# Reshaping a nanobody against an Omnitrophota cytotoxin

The target is a cytotoxin, or possibly one domain of it, from unclassified Candidatus Omnitrophota: MIKRIILADPLKKKLKDKKALPQQVKEKFCWCIERLFENDNRPSLRNKKIQGTENYWEFSITMNYRCVYRKDQDTAFILEIGKHEDVF

The starting binder is a nanobody: QVKLQESGGGLVQPGGSLRLSCASSVPVRSIITMGWYRQAPGKQRELVAGIMKDVFTMYADSVKGRFTISRDDAKNTVFLQMNSLTTEDTAVYYCNALRLRDNEISRYWGQGTQVTVSS

Structure prediction before any mutation:
Amino acid sequence: MIKRIILADPLKKKLKDKKALPQQVKEKFCWCIERLFENDNRPSLRNKKIQGTENYWEFSITMNYRCVYRKDQDTAFILEIGKHEDVF
Amino acid sequence: QVKLQESGGGLVQPGGSLRLSCASSVPVRSIITMGWYRQAPGKQRELVAGIMKDVFTMYADSVKGRFTISRDDAKNTVFLQMNSLTTEDTAVYYCNALRLRDNEISRYWGQGTQVTVSS
């Protein structure tokens, strides 16, 4: 179970930028963080491990936006939010 | 450290109303989201309602149209107005908060307040 969530500095700057991400995406991201803390064996957030990686995961914020994070024990390092084609 | 104090729970008849309050030891404007979870006996804890800033809200489907979450920055308090209550709303209600400090998001919980809907 995730106990700590750390934002990478570039993402923190992107979230503060009024133009970098739609406001609706920023708001829904915060609700996804709520779900990430509630993560158990249930697929409520629809997490999936990124194929070909050791500890990288993704979840959908909206139909078009994805969040990539690295999971290390009980800590999630949130690395990037972007459009599906831009993140992969 | 954020401390959250719930109040306003109690016994009410079906169709009745209750208003829950959650006071925060820090300014609520410094908190990303505040919200309410509930846990009925033998069930998992579930999100009921959440609020970010004064206007962006989220509700569980089972409470949409009946419950309203709001925020009062001057009182450092979040409220949950619960109308048209049914016995299925009986649970312990927990306030929670997500706070970003530096680069870390931390979650905080209140102690819970009992809501009982019974005829």
């Amino acid at each position: 179970m995730i106990k700590r969530i750390i934002l990478a500095d570039p993402l923190k700057k992107k979230l503060k930028d009024k133009k970098a991400l739609p406001q609706q995406v920023k708001e829904k991201f915060c609700w996804c963080i709520e779900r990430l803390f509630e993560n158990d064996n249930r697929p409520s957030l629809r997490n999936k491990k990124i194929q070909g990686t050791e500890n990288y995961w993704e979840f959908s914020i909206t139909m078009n936006y994805r969040c990539v994070y690295r999971k290390d024990q009980d800590t999630a390092f949130i690395l990037e939010i972007g459009k599906h084609e831009d993140v992969f | 450290q954020v401390k959250l104090q719930e109040s306003g729970g109690g016994l009410v008849q079906p169709g009745g109303s209750l208003r829950l309050s959650c006071a925060s030891s820090v300014p609520v404007r410094s908190i990303i989201t505040m919200g309410w979870y509930r846990q009925a006996p033998g069930k998992q804890r579930e999100l009921v309602a959440g609020i970010m800033k004064d206007v962006f809200t989220m509700y569980a489907d089972s409470v949409k149209g009946r419950f309203t979450i709001s925020r009062d920055d001057a009182k450092n308090t979040v409220f949950l107005q619960m109308n048209s209550l049914t016995t299925e709303d009986t649970a312990v209600y927990y306030c929670n908060a997500l706070r970003l400090r530096d680069n870390e998001i931390s979650r905080y919980w209140g102690q819970g307040t009992q809501v009982t809907v019974s005829s």

The target's site combines a helical surface, including E27, C30, W31, I33, E34, F37 and E38, with a strand running from R4 to L7, followed by D9 and K12. The nanobody initially meets the helical surface with all three CDR loops and its framework, while CDR3 also pairs with the strand. Numbering is sequential along each chain, not an antibody scheme.

Every structure and outcome here is computed rather than measured, with each effect judged by how a modelled interface scores. Each candidate is built from, and compared with, the parent sequence, meaning the best design so far.

## I51V, L98E and N103H

Problem: What happens when I51V in CDR2 joins L98E and N103H in CDR3?

Solution: The candidate scores far below the parent sequence and has no reliable pose. In the parent, binder L98 rests against target I33, E34 and F37, and binder N103 hydrogen-bonds to target L7, D9 and K12, while binder I51 only grazes target W31. Glutamate may be repelled by target E34, and histidine may disrupt the hydrogen bonds, but the effects cannot be separated.

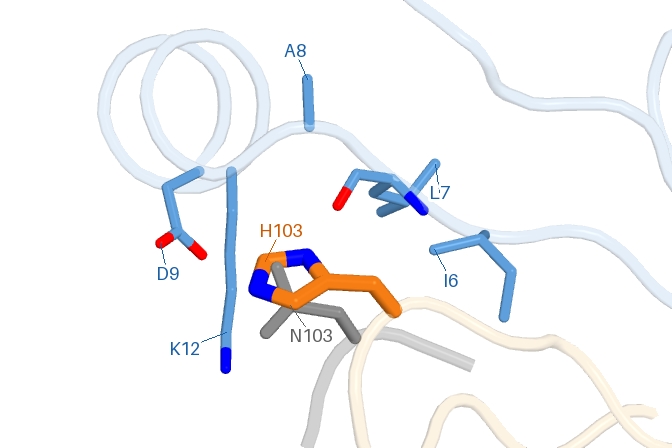
N103H is laid onto the parent's pose near target L7, D9 and K12, with the old side chain gray, the new one orange and target residues blue. Only one of the repeated predictions is pictured each time, with dashes for its possible hydrogen bonds; the discussion ignores those that don't recur across predictions.

## G50S, I51F and N103D

Problem: How do G50S and I51F in CDR2 fare alongside N103D?

Solution: They give a poorer predicted binder, whose placement is uncertain. Both CDR2 changes add bulk where the binder previously just brushed target W31. Aspartate keeps asparagine's shape but lacks its hydrogen-bond donor and brings negative charge toward target D9, which could contribute.

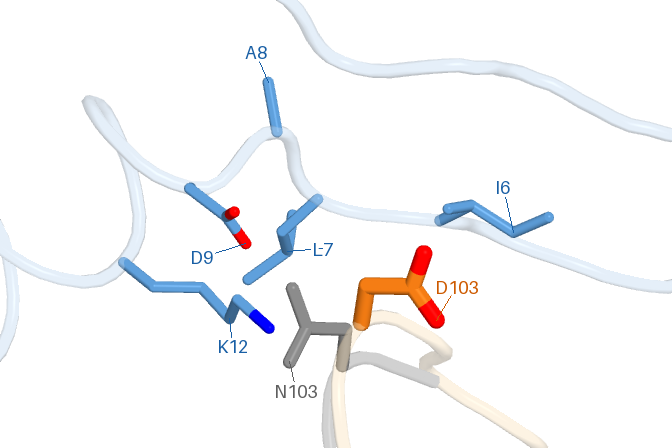
N103D is shown with target L7, D9 and K12.

## F56Y

Problem: What does F56Y, an added hydroxyl in CDR2, do?

Solution: The change is predicted to be damaging in this parent sequence. Binder F56 lies against target E27, and tyrosine could in principle do likewise, yet no dependable pose emerges. The contacts do not explain the loss.

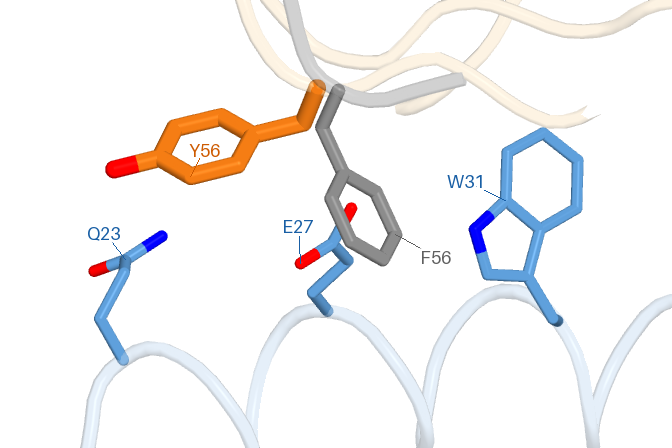
F56Y appears beside target Q23, E27 and W31.

## M52L

Problem: M52L exchanges one hydrophobic CDR2 residue for another. How does it score?

Solution: It falls far below the parent sequence. Binder M52 fits against target E27 and C30, whereas the leucine candidate cannot be placed with confidence. A branched side chain may fit this surface less easily than flexible methionine, despite their similar size.

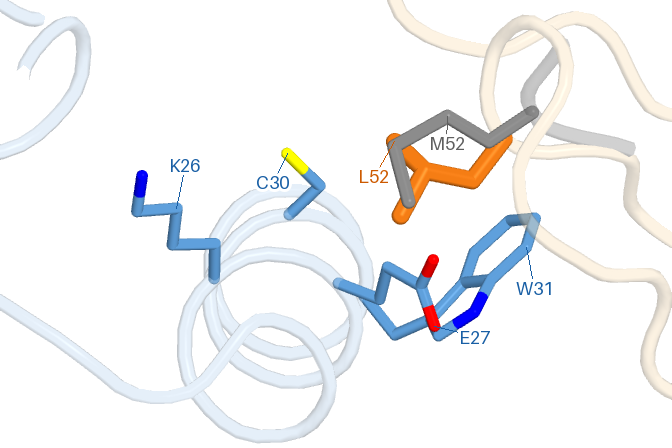
M52L is overlaid on the parent's pose near target E27, C30 and W31.

## F56M, N103I and E104W

Problem: What follows from F56M in CDR2 with N103I and E104W in CDR3?

Solution: The result is a much poorer predicted binder with no settled pose. Binder E104 normally forms a salt bridge with target R4 and touches target I6, and tryptophan replaces that charge with bulk. Isoleucine cannot supply the side-chain hydrogen bonds of binder N103, and methionine removes the ring beside target E27. Any of these might matter.

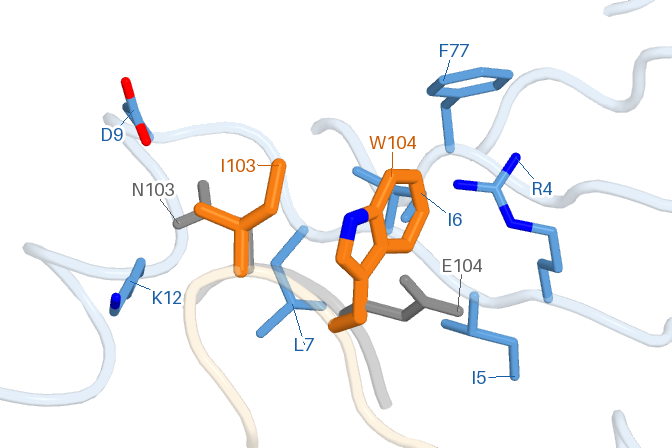
N103I and E104W are laid onto the parent's pose near target R4, I6, D9 and K12.

## M58L

Problem: How does M58L in CDR2 compare with the parent sequence?

Solution: It scores below the parent, which remains the starting design. Binder M58 leans on target W31. Leucine may meet that broad ring less comfortably, though without a trustworthy pose this is conjecture.

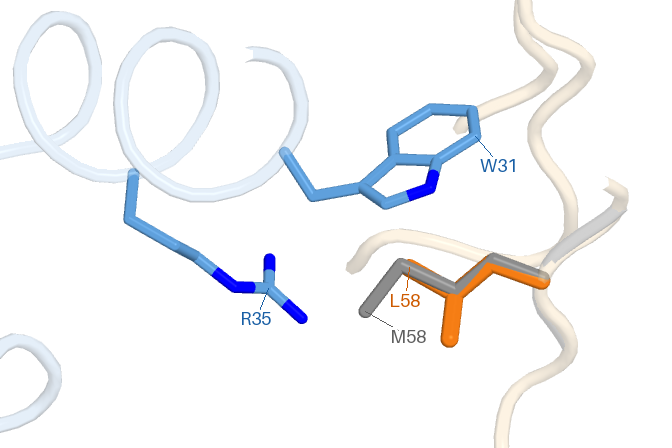
M58L is superimposed on the parent's pose beside target W31 and R35.

## T33S

Problem: What is the effect of T33S, which removes a methyl group from CDR1?

Solution: It is predicted to be advantageous and is carried forward. Serine keeps threonine's hydrogen bond to target E34 but gives up its packing against target W31. Binder I32 also loses contact with target C30, while binder M52 now reaches target W31. The hydroxyl seems to be the useful part, and losing the methyl may let neighbouring residues settle differently.

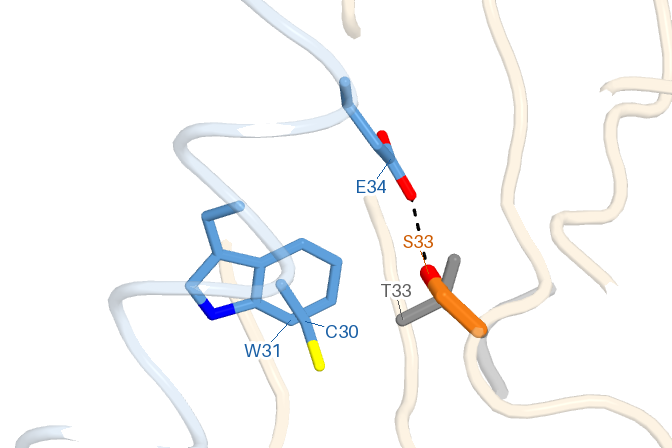
T33S is shown with target C30, W31 and E34.

## G50R, M52K and F56K

Problem: G50R, M52K and F56K add positive charge to CDR2. What results?

Solution: The candidate is a poorer predicted binder than its parent. Binder R50 and K56 do form salt bridges, with target E34 and E27 respectively. Binder K52 retains packing against target C30 and W31 and hydrogen-bonds to the backbone of target E27. However, binder D54 ends up near the like-charged target E27, and binder L100 loses target L7. These costs, with that of stripping water from charged groups, may outweigh the new bridges.

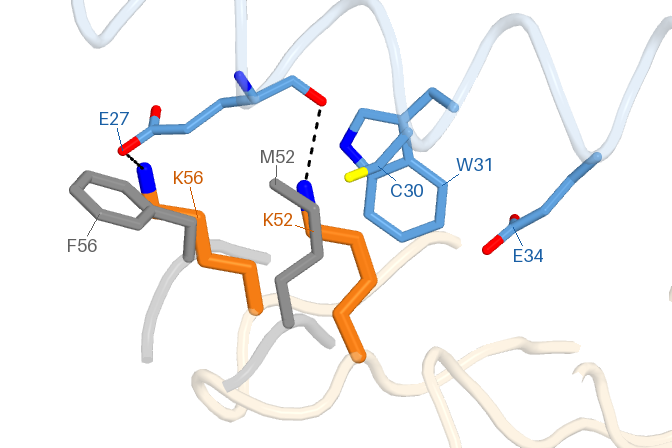
M52K and F56K appear with target E27, C30, W31 and E34.

## N103M

Problem: How does the CDR3 change N103M fare alone?

Solution: It is predicted to be severely damaging, and no convincing pose remains. Binder N103 pairs backbone to backbone with target L7, while its side chain bonds to that same backbone and to target D9 and K12. Methionine has no amide to sustain this network. Because the change is isolated, it is good evidence that the asparagine side chain helps anchor CDR3.

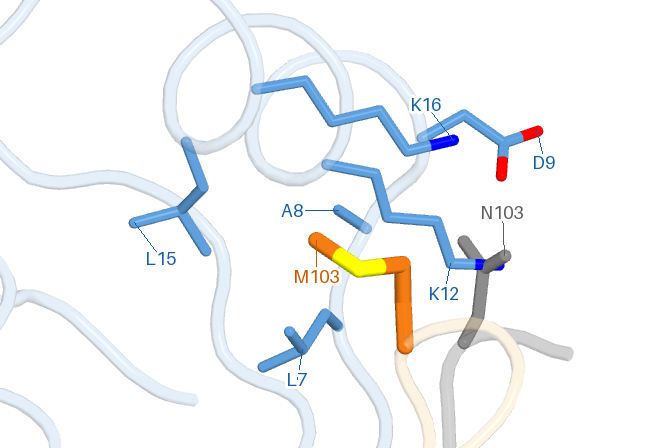
N103M is drawn among target L7, D9, K12 and L15.

## I32F, M52S and F56Y

Problem: What happens when I32F in CDR1 accompanies M52S and F56Y in CDR2?

Solution: The candidate scores far above the parent sequence, and all three changes are kept. Where binder I32 has no steady contact, F32 reaches target F29, C30 and I33. Binder S52 keeps only target W31 from methionine's contacts, and binder Y56 still lies against target E27.

Covering a hydrophobic patch with the new ring is a plausible source of the gain, perhaps with the smaller serine making room, but no change is isolated. F56Y scores poorly alone in an earlier parent, so its cost is either outweighed here or dependent on its neighbours.

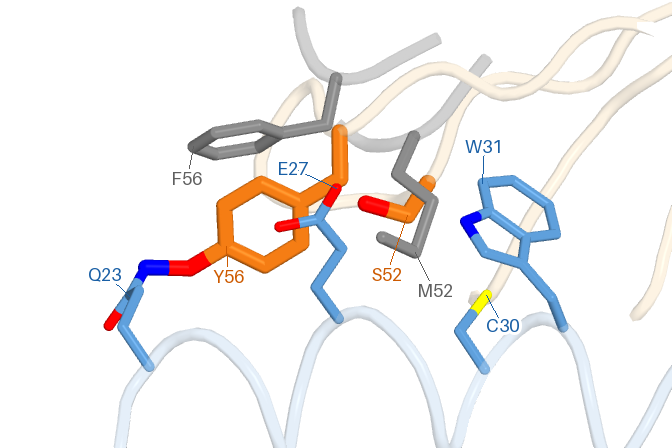
M52S and F56Y are shown with target Q23, E27, C30 and W31.

## Y56H, N96H and L98Y

Problem: How does Y56H in CDR2 combine with N96H and L98Y in CDR3?

Solution: This is a far poorer predicted binder, with an unresolved pose. In the parent, binder Y56 contacts target E27, binder N96 skims target E34, and binder L98 sits against target E34 and F37. The larger CDR3 residues could crowd the helix, although the smaller ring at binder position 56 could also contribute.

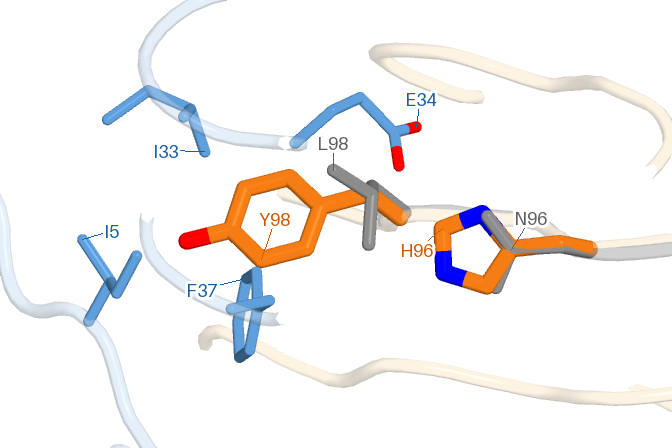
L98Y and N96H are laid onto the parent's pose near target I33, E34 and F37.

## L98Y

Problem: What does L98Y do by itself?

Solution: It scores far below the parent sequence. Tyrosine touches target E34 and F37 just as leucine does, but binder S33 loses its hydrogen bond to target E34. The larger ring probably disturbs the fit around that glutamate. This change could therefore account for the previous candidate's result, without showing that the histidines are harmless.

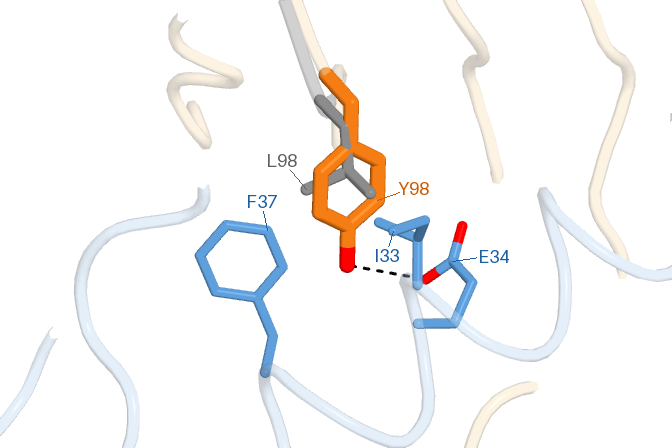
L98Y appears beside target I33, E34 and F37.

## M58N, D102G and E104V

Problem: What comes of M58N in CDR2 with D102G and E104V in CDR3?

Solution: The candidate is a better predicted binder and becomes the parent sequence. Binder N58 preserves contact with target W31. Binder D102 has no steady partner, whereas the backbone of G102 hydrogen-bonds to target K12, perhaps because glycine lets the loop turn more freely.

Binder V104 rests against target R4, giving up glutamate's salt bridge and its contact with target I6. Binder I105 also stops packing against target I5, though their backbones stay paired. The salt bridge is evidently dispensable in this combination, but which change drives the gain is unknown.

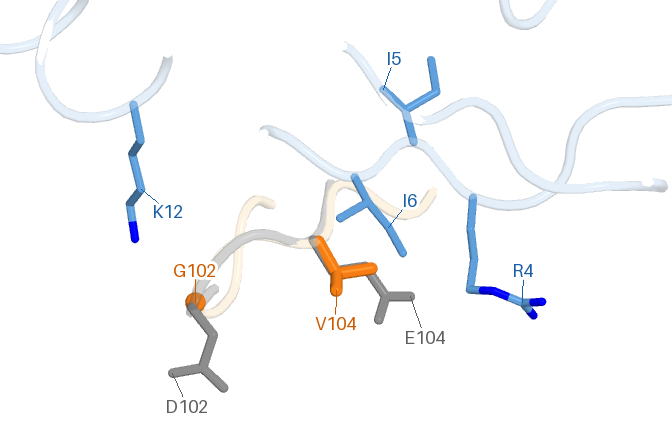
E104V and D102G are drawn with target R4, I5, I6 and K12.

## I51P, Y56F and N96K

Problem: How do I51P and Y56F in CDR2 fare with N96K in CDR3?

Solution: Together they are predicted to be highly damaging, leaving no reliable pose. In this parent, binder Y56 touches target Q23 and E27 and hydrogen-bonds to the former, which phenylalanine's side chain cannot do. Binder I51 and N96 make only glancing contacts, but proline could distort the nanobody's strand and lysine could crowd the space near target E34.

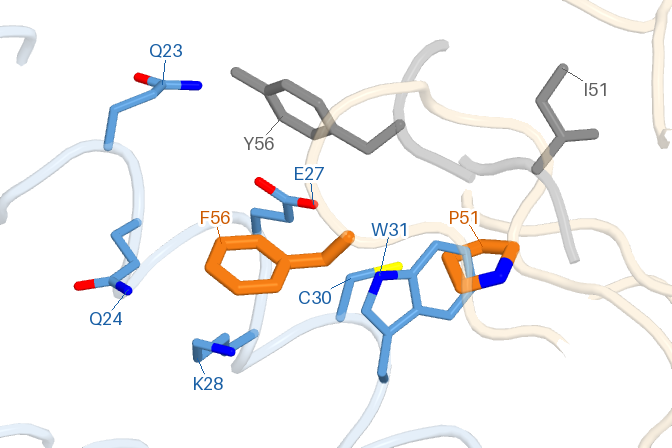
Y56F and I51P are overlaid on the parent's pose near target Q23, E27 and W31.

## Y56H, L98F and N103D

Problem: Where does a candidate carrying Y56H, L98F and N103D land?

Solution: It scores far below the parent sequence and cannot be confidently placed. Histidine may not reach target Q23, phenylalanine adds bulk against target E34 and F37, and aspartate alters the network around target L7, D9 and K12. This agrees with earlier losses at these binder positions without identifying one cause.

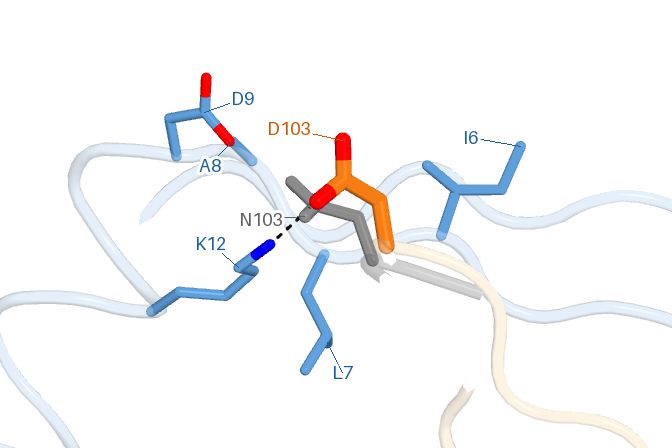
N103D is shown beside target L7, A8, D9 and K12.

## I105V, S106A and R107H

Problem: What do the consecutive CDR3 changes I105V, S106A and R107H produce?

Solution: They yield a much poorer predicted binder. In the parent, binder I105 pairs with the backbone of target I5 and nestles against target L7 and F37. Binder S106 makes little contact, and binder R107 lies along target F37 while forming a salt bridge with target E38.

The candidate is modelled in a different pose, with binder V105 pairing with target K83 and E85, and binder H107 bonding to target E58, E85 and V87. The move more likely reflects a weakened fit at the original site than a useful alternative.

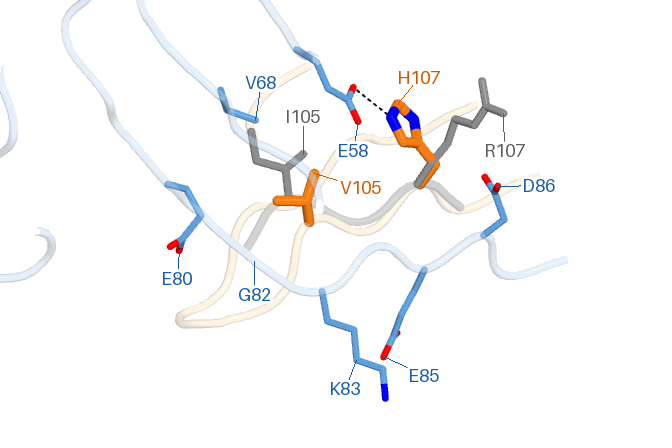
I105V and R107H are shown with the old binder laid onto the new pose, near target E58, V68, K83 and E85.

## The resulting design

The best design overall carries I32F, T33S, M52S, F56Y, M58N, D102G and E104V: QVKLQESGGGLVQPGGSLRLSCASSVPVRSIFSMGWYRQAPGKQRELVAGISKDVYTNYADSVKGRFTISRDDAKNTVFLQMNSLTTEDTAVYYCNALRLRGNVISRYWGQGTQVTVSS

It is a far better predicted binder than the starting nanobody, and its interface is modelled with confidence.

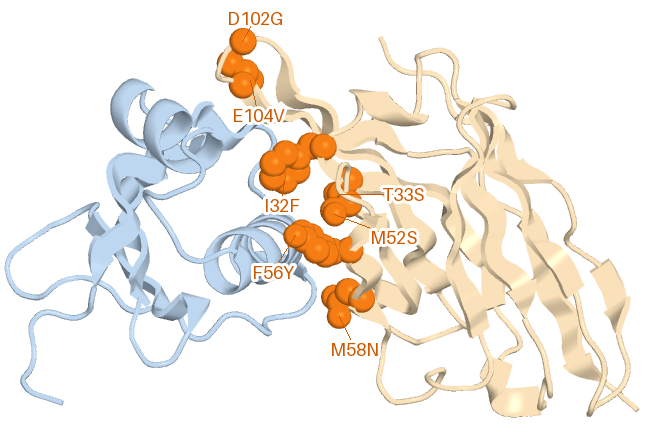
The whole final complex shows the target in pale blue and the binder in pale orange, with side chains that differ from the start as orange spheres.

## What this target wants from a binder

Along the strand, the predictions favor CDR3 backbone pairing with target I5 and L7. Binder N103 supplies an amide for target L7, D9 and K12, binder I105 covers target L7 and F37, and binder G102 offers its backbone to target K12. Binder position 104 need not be acidic.

On the helical surface, they favor leucine at binder position 98 and a small hydroxyl at 33, although the latter is not among the final model's main contacts. Aromatic binder F32 covers target C30 and I33, compact binder S52 and N58 meet target W31, and binder Y56 reaches target Q23 and E27. Polar contacts complete the site: binder Y37 with target E34, binder R45 and R107 with target E38, and binder Q44 and E46 with target N41 and R42 respectively.

The predictions argue against replacing binder N103, placing an aromatic ring at 98 or leucine at 52 or 58, loading CDR2 with positive charge, and changing positions 105 to 107 together.